Scientist: The target is the exodeoxyribonuclease 7 small subunit from the Terrabacteria group.

Target sequence: MTDSEAALTEGAPRPVDDLTFREALAELESIVAVLESNTLELEESLASYERGVVLLGSLQKRLASAEQQVEVLMGELAAAPDDAARDTTLS

Starting minibinder sequence: MSSEEFMEEFEEFVEESISDYDFSDKEDVKKFKSAVSEFAKEYADDPILLLEARLKAALIARLLS

A model of the two together, with the target as the first chain:
Amino acid sequence: MTDSEAALTEGAPRPVDDLTFREALAELESIVAVLESNTLELEESLASYERGVVLLGSLQKRLASAEQQVEVLMGELAAAPDDAARDTTLS
Amino acid sequence: MSSEEFMEEFEEFVEESISDYDFSDKEDVKKFKSAVSEFAKEYADDPILLLEARLKAALIARLLS
Repeated sequence: MTDSEAALTEGAPRPVDDLTFREALAELESIVAVLESNTLELEESLASYERGVVLLGSLQKRLASAEQQVEVLMGELAAAPDDAARDTTLS
Repeated sequence: MSSEEFMEEFEEFVEESISDYDFSDKEDVKKFKSAVSEFAKEYADDPILLLEARLKAALIARLLS
């Protein structure tokens, strides 16, 4: 089955891996704004910071993966129009 | 500027700024956060670095205040 209980666990945040890039970015922006507002007690501030760090890591990893995909696609474009030479196609 | 180079310069900027502000004074904390945001907007190459800098500064301000 699935861990479809995300909607049922109102107090728990969704796993970062389940968020789209835009959702993760929006949540990070929200966390930053809340911390900047200084409305949380210390323990809650640390928990929010920890979530923010996880979001940052996930976003950076997703960007690195997207950059790698672009490099692969650019390599395919450069190889595809050649008439017979495949010496640039290593993967 | 690479993300590592930005964060190194950012940490240096924050260390210098800490001596300029009284973190027990809420107005100075606001000024510190604004100064961090301006630095990051000018030097960070992408919005994720901007958010990373702001996140760290907000925690630093919370811990010092």

The structures and outcomes we discuss are a model's predictions, plausible but not measured.

In the first trial, what does Lys26Pro in the binder's second helix do?

Colleague: It is expected to leave affinity about the same, so the starting design remains the baseline. Neither lysine nor proline makes lasting contact with the target here. Elsewhere, binder Leu59 picks up a contact with target Leu46, without evident benefit.

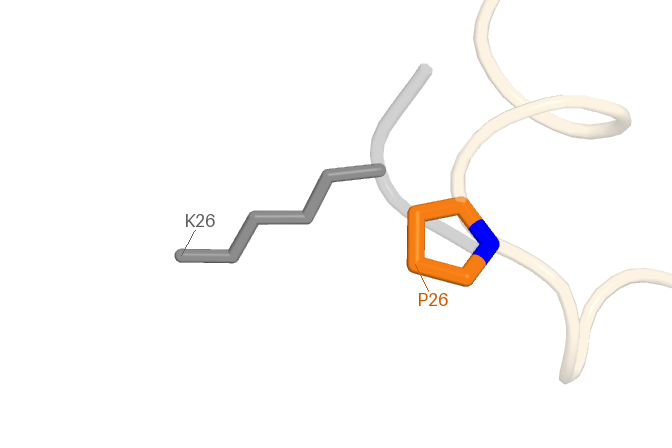
Lys26Pro, with the old side chain in gray and the new in orange; target residues, blue in close-ups, are too distant to appear. Each close-up shows one of several predicted models, with close polar atoms joined by dashes; the text counts only contacts that most of the models share.

Scientist: What about Ile48His with Arg62Phe, both in the third helix?

Colleague: The pair is expected to reduce affinity sharply and is dropped. In the baseline, binder Ile48 nestles against target Phe21, Leu59 and Leu63, while binder Arg62 rests on target Leu42 and hydrogen-bonds to the backbone of target Leu40. The variant cannot be placed reliably on the target. Polar histidine may suit the greasy patch poorly, but either mutation could be responsible.

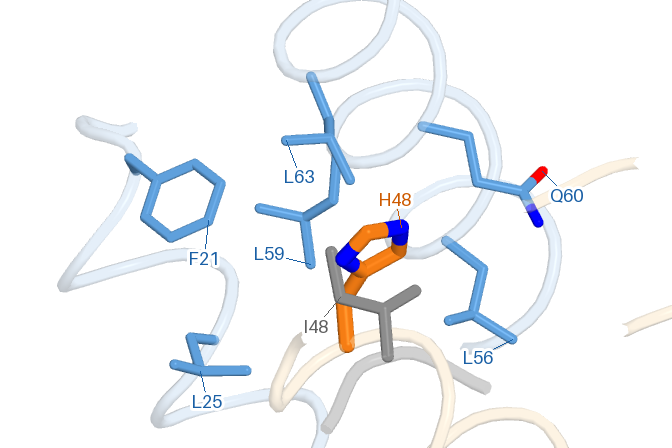
Ile48His beside target Phe21, Leu59 and Leu63.

Scientist: And Ile48Leu alone?

Colleague: Predicted affinity hardly moves, and isoleucine stays. Leucine keeps the contacts with target Leu59 and Leu63, trading Phe21 for Leu56 and Gln60. This patch appears to accept either shape of a similarly sized hydrophobic side chain.

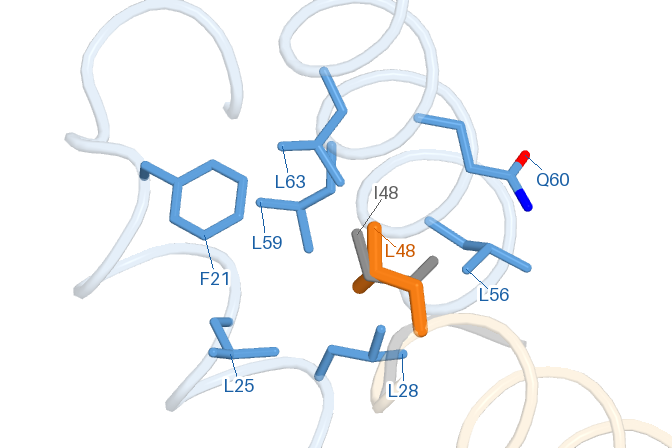
Ile48Leu among target Phe21, Leu56, Leu59, Gln60 and Leu63.

Scientist: How does Glu52Val, also in the third helix, fare with Arg62Phe?

Colleague: A large reduction in affinity is expected, so neither is kept. Binder Glu52 normally lies against target Leu56 and hydrogen-bonds to target Gln60. Valine's side chain cannot make that bond, nor can phenylalanine replace arginine's bond to the target backbone. Either loss might matter, but there is no trustworthy bound structure to tell them apart.

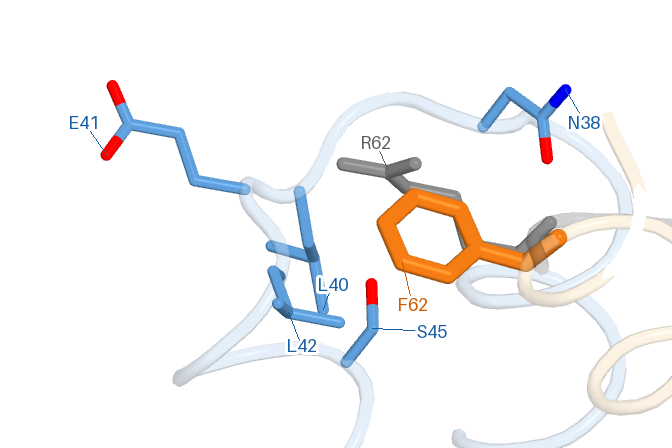
Arg62Phe near target Leu40, Leu42 and Ser45.

Scientist: Suppose Ile48Lys comes with Leu51Ile, a turn further along.

Colleague: That is expected to reduce affinity greatly, and the baseline stands. Binder Leu51 fits against target Leu28, Glu29 and Val32, but the variant's contacts are uncertain. Lysine would bring a charge to the hydrophobic patch around target Phe21, and isoleucine branches closer to the backbone than leucine, which could spoil the fit. The trial doesn't separate these effects.

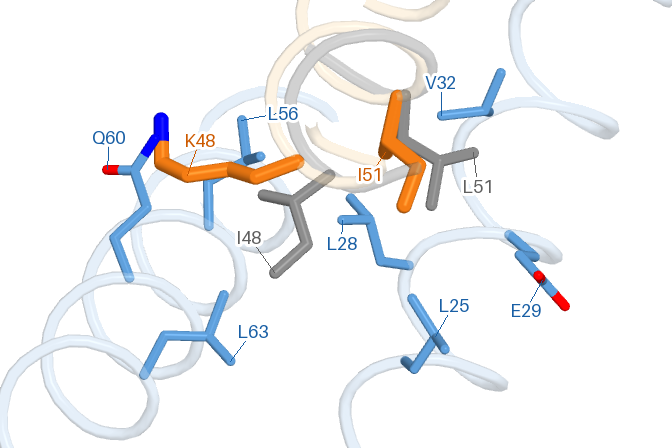
Ile48Lys and Leu51Ile overlaid on the baseline's pose, with target Leu28, Val32, Leu56 and Leu63.

Scientist: What happens with Glu52Ile and Arg62Ala?

Colleague: Affinity is again expected to be much reduced, and both are discarded. No dependable binding arrangement emerges. Neither new side chain can hydrogen-bond to target Gln60 or Leu40, and alanine has little reach toward target Leu42. Those are plausible costs, though their shares are unknown.

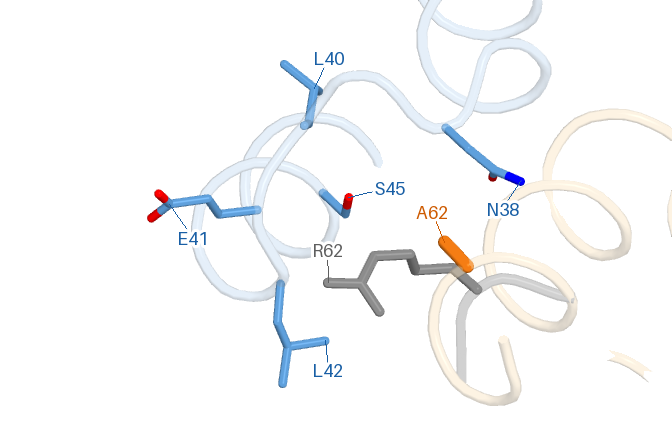
Arg62Ala with target Leu40, Leu42 and Ser45.

Scientist: And Arg54Phe, in the middle of the third helix?

Colleague: This mutation alone is expected to reduce affinity severely, so arginine stays. Binder Arg54 leans on target Val32 and forms a salt bridge with target Glu36. With phenylalanine, the binder's placement becomes uncertain. An aromatic ring offers hydrophobic surface but no positive charge, which suggests that the salt bridge matters.

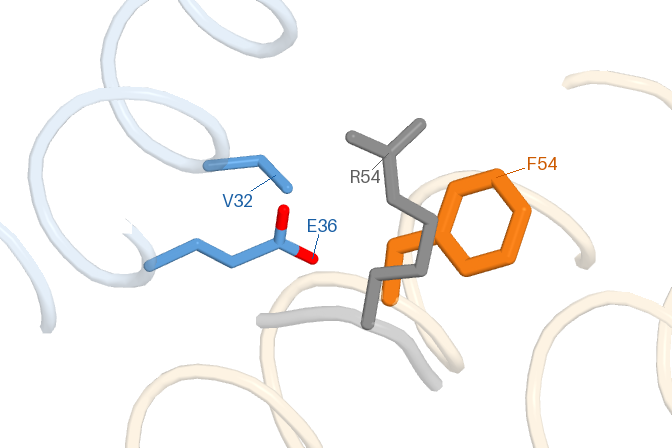
Arg54Phe next to target Val32 and Glu36.

Scientist: What does Ile48Ala do?

Colleague: It is expected to reduce affinity and is not adopted. Where isoleucine sits snugly against target Phe21, Leu59 and Leu63, alanine only grazes Leu56, Gln60 and Leu63. Binder Leu55 gains target Leu35, while binder Arg62 loses target Leu42. Since leucine is tolerated at binder position 48, the likely requirement there is enough hydrophobic bulk.

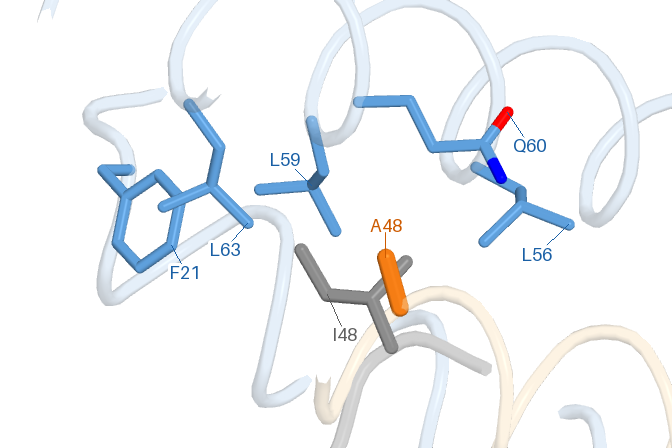
Ile48Ala facing target Phe21, Leu56, Leu59, Gln60 and Leu63.

Scientist: How about Arg62Met on its own?

Colleague: It is expected to enhance affinity, and this design becomes the baseline. Methionine gives up the hydrogen bond to target Leu40 but keeps target Leu42 and adds Ser45 and Leu46. A flexible, nonpolar chain probably suits this leucine-rich surface better than a charged one. Meanwhile, binder Lys33 gains a hydrogen bond to the backbone of target Leu35, and binder Ala58 loses contact with target Glu36. Arginine's bond is evidently dispensable, so its loss alone is unlikely to explain the earlier pairs.

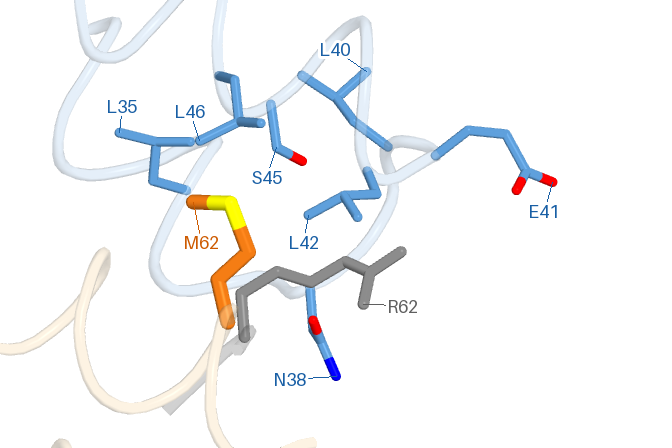
Arg62Met alongside target Leu40, Leu42, Ser45 and Leu46.

Scientist: From there, what follows from Ala58Ser and Met62Val, a turn apart in that helix?

Colleague: Reduced affinity is expected, so neither carries forward. Serine touches target Leu35 just as alanine does. Valine retains target Leu42 and Ser45 but misses Leu46, and binder Lys33 loses its hydrogen bond to the backbone of target Glu36. Valine's shorter reach could be the cause, as could serine's polar hydroxyl beside a leucine.

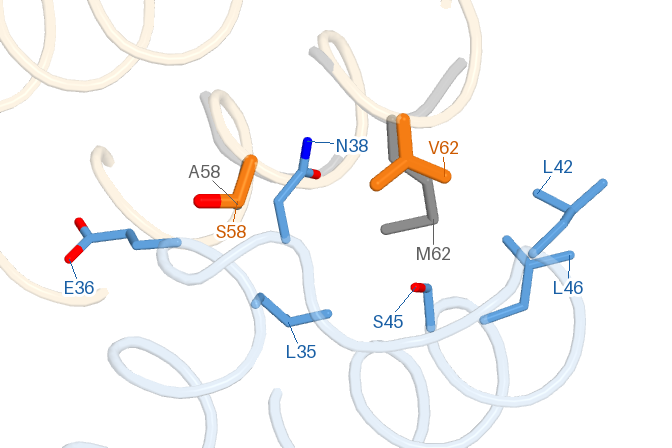
Ala58Ser and Met62Val with target Leu35, Leu42, Ser45 and Leu46.

Scientist: And Ala58Arg with Met62Leu?

Colleague: Together they are expected to reduce affinity steeply, leaving the baseline in place. Binder Ala58 sits against target Leu35, and binder Met62 spans target Leu42, Ser45 and Leu46, but the variant has no convincing docked position. Arginine may be too large for alanine's space, although leucine's branching could also contribute.

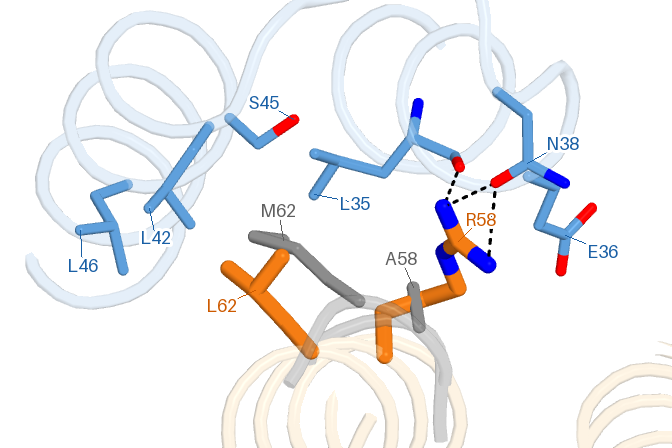
Ala58Arg and Met62Leu near target Leu35, Glu36, Leu42 and Leu46.

Scientist: What about the neighbouring mutations Ala58Gly and Leu59Phe?

Colleague: They are expected to reduce affinity and are set aside. Glycine scarcely reaches target Leu35, while phenylalanine keeps leucine's contact with target Tyr49 and adds Leu46. Binder Met62 loses that same Leu46, and binder Lys33 loses its bond to target Leu35. The ring may displace methionine, or glycine may loosen the packing and the helix.

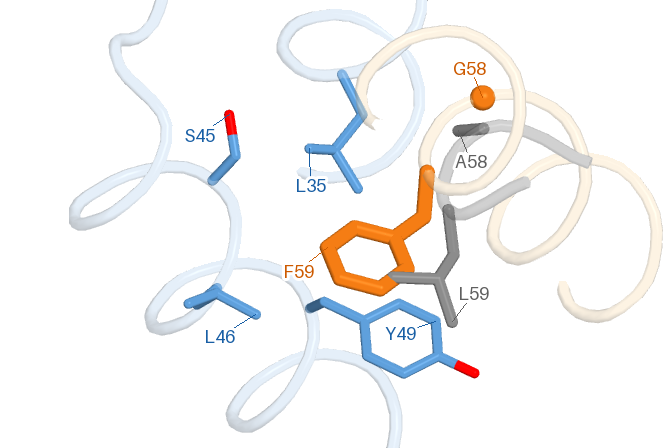
Ala58Gly and Leu59Phe beside target Leu35, Leu46 and Tyr49.

Scientist: In the binder's first helix, what do Glu12Lys and Ile18Thr do?

Colleague: No appreciable change in affinity is expected, and they are not retained. Neither position engages the target consistently, before or after, which may explain why a charge reversal and a more polar side chain make so little difference.

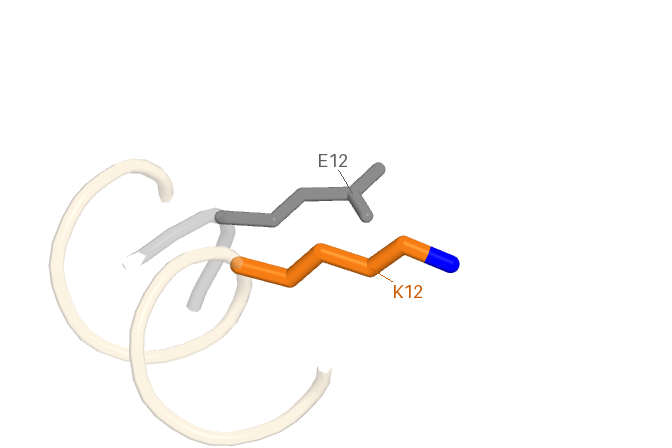
Glu12Lys, with no target residue near enough to show.

Scientist: Back in the third helix, how does Arg54Ile fare?

Colleague: Affinity is expected to be greatly reduced, so Arg54 remains. The bound arrangement is too uncertain to read. Isoleucine could in principle cover target Val32, but it cannot pair with the charge of target Glu36. With an aromatic and an aliphatic replacement both faring badly, the case for the salt bridge grows.

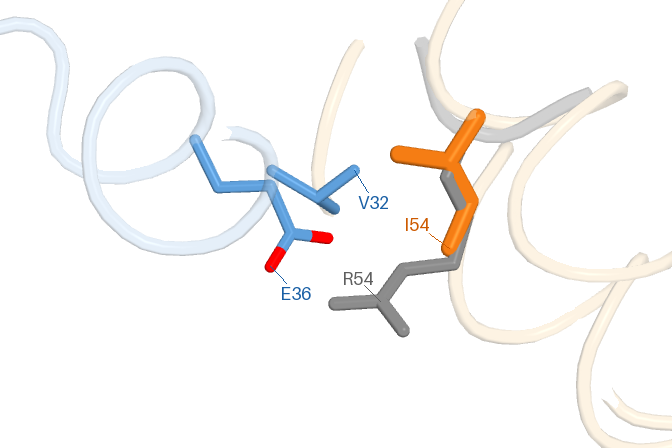
Arg54Ile opposite target Val32 and Glu36.

Scientist: And next door, Leu55Phe?

Colleague: That mutation is expected to reduce affinity, and leucine is kept. In the baseline, binder Leu55 lies across target Val32, Tyr49, Gly52 and Val53. Phenylalanine retains these and adds target Leu35, while binder Ala58 regains target Glu36. The contacts therefore don't explain the result; perhaps the rigid ring fits less comfortably.

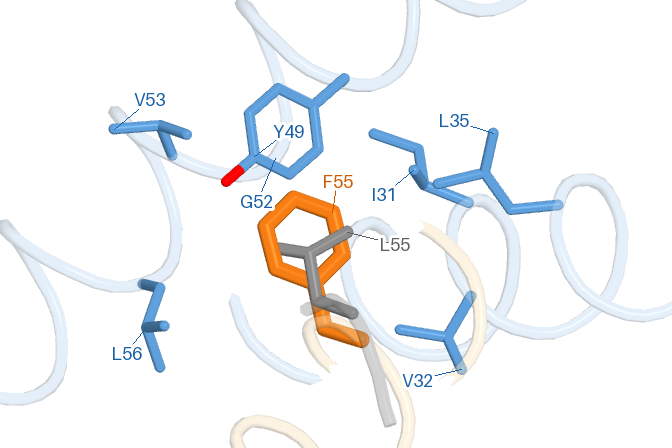
Leu55Phe amid target Val32, Leu35, Tyr49, Gly52 and Val53.

Scientist: What about Ser17Arg in the first helix with Leu59Gly in the third?

Colleague: Enhanced affinity is expected, and both enter the baseline. Binder position 17 has no persistent target contact with either side chain. Glycine only brushes target Tyr49, which leucine rested on, but binder Met62 now reaches that tyrosine and leaves target Leu42. Binder Lys33 loses its backbone bond to target Glu36. Removing leucine may make room for methionine against the ring, though neither mutation can be credited alone.

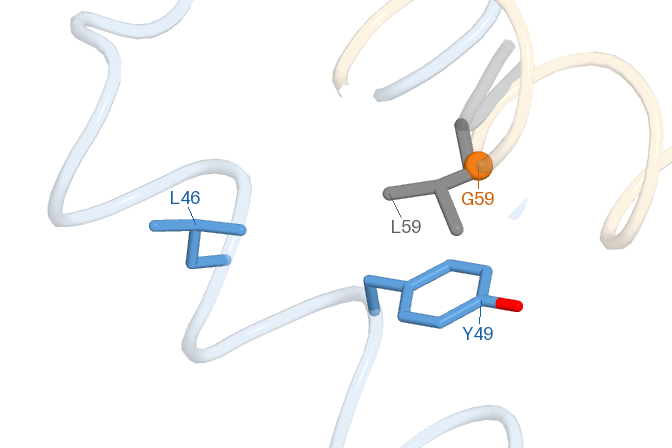
Leu59Gly by target Leu46 and Tyr49.

Scientist: And Lys30Arg with Ser37Ala, in the second helix?

Colleague: This pair is expected to enhance affinity, and both are carried forward. Binder Lys30 skims target Ser37 and Asn38, whereas arginine skims target Glu36. Binder position 37 makes only glancing contact with that glutamate, as serine or alanine. Such faint contacts don't account for the gain. Alanine's preference for helices or arginine's charge near the glutamate might help.

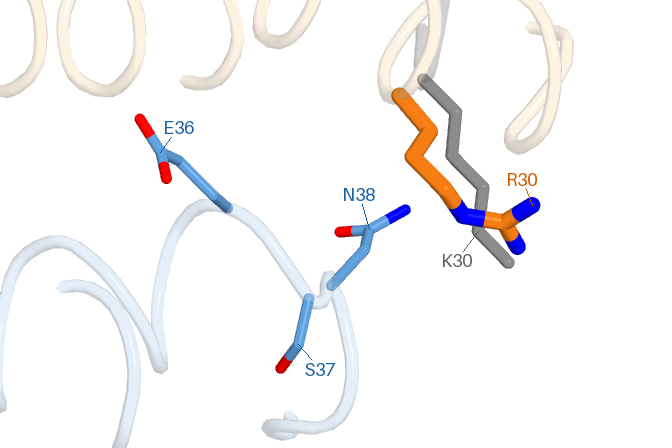
Lys30Arg near target Glu36, Ser37 and Asn38.

Scientist: Which design is best overall?

Colleague: The one combining Ser17Arg, Lys30Arg, Ser37Ala, Leu59Gly and Arg62Met. Together these are expected to enhance affinity greatly over the start, and the interface is predicted with confidence.

Final sequence: MSSEEFMEEFEEFVEERISDYDFSDKEDVRKFKSAVAEFAKEYADDPILLLEARLKAAGIAMLLS

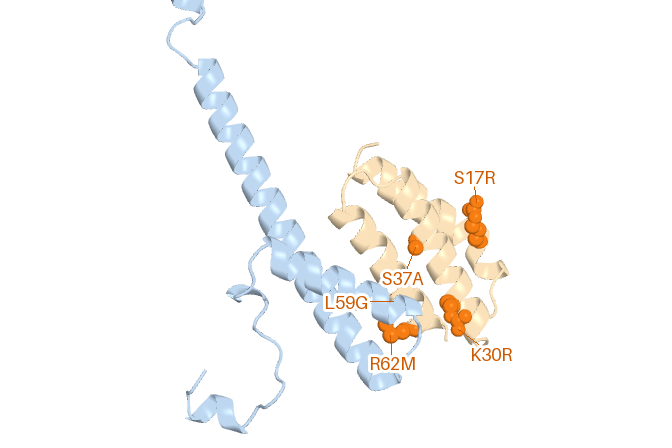
The final complex, with the target in pale blue, the binder in pale orange and the mutated side chains as orange spheres.

Scientist: So what does this target want from a binder?

Colleague: The predictions favor a largely hydrophobic face on the third helix, with side chains sized to their sites. Binder position 48 needs bulk like isoleucine or leucine against target Leu59 and Leu63. Binder Leu51 covers target Leu28 and Val32, and binder Leu55 extends from target Val32 to Tyr49 and Leu56. Small Ala58 on the binder meets target Leu35. At binder position 62, flexible methionine is favored against target Ser45, Leu46 and Tyr49, possibly helped by glycine at binder position 59.

Polar contacts complete that face. The best supported is the salt bridge from binder Arg54 to target Glu36. Binder Glu52 also bonds to target Gln60, and binder Lys33 to the backbone of target Leu35, though neither is tested alone.

In the binder, the predictions argue against hydrophobic replacements for Arg54, shrinking position 48 to alanine, or enlarging position 55 to phenylalanine. More tentatively, because the evidence comes from paired mutations, they discourage polar or charged residues at 48, branched hydrophobic residues at 52, and departures from Leu51, Ala58 or Met62.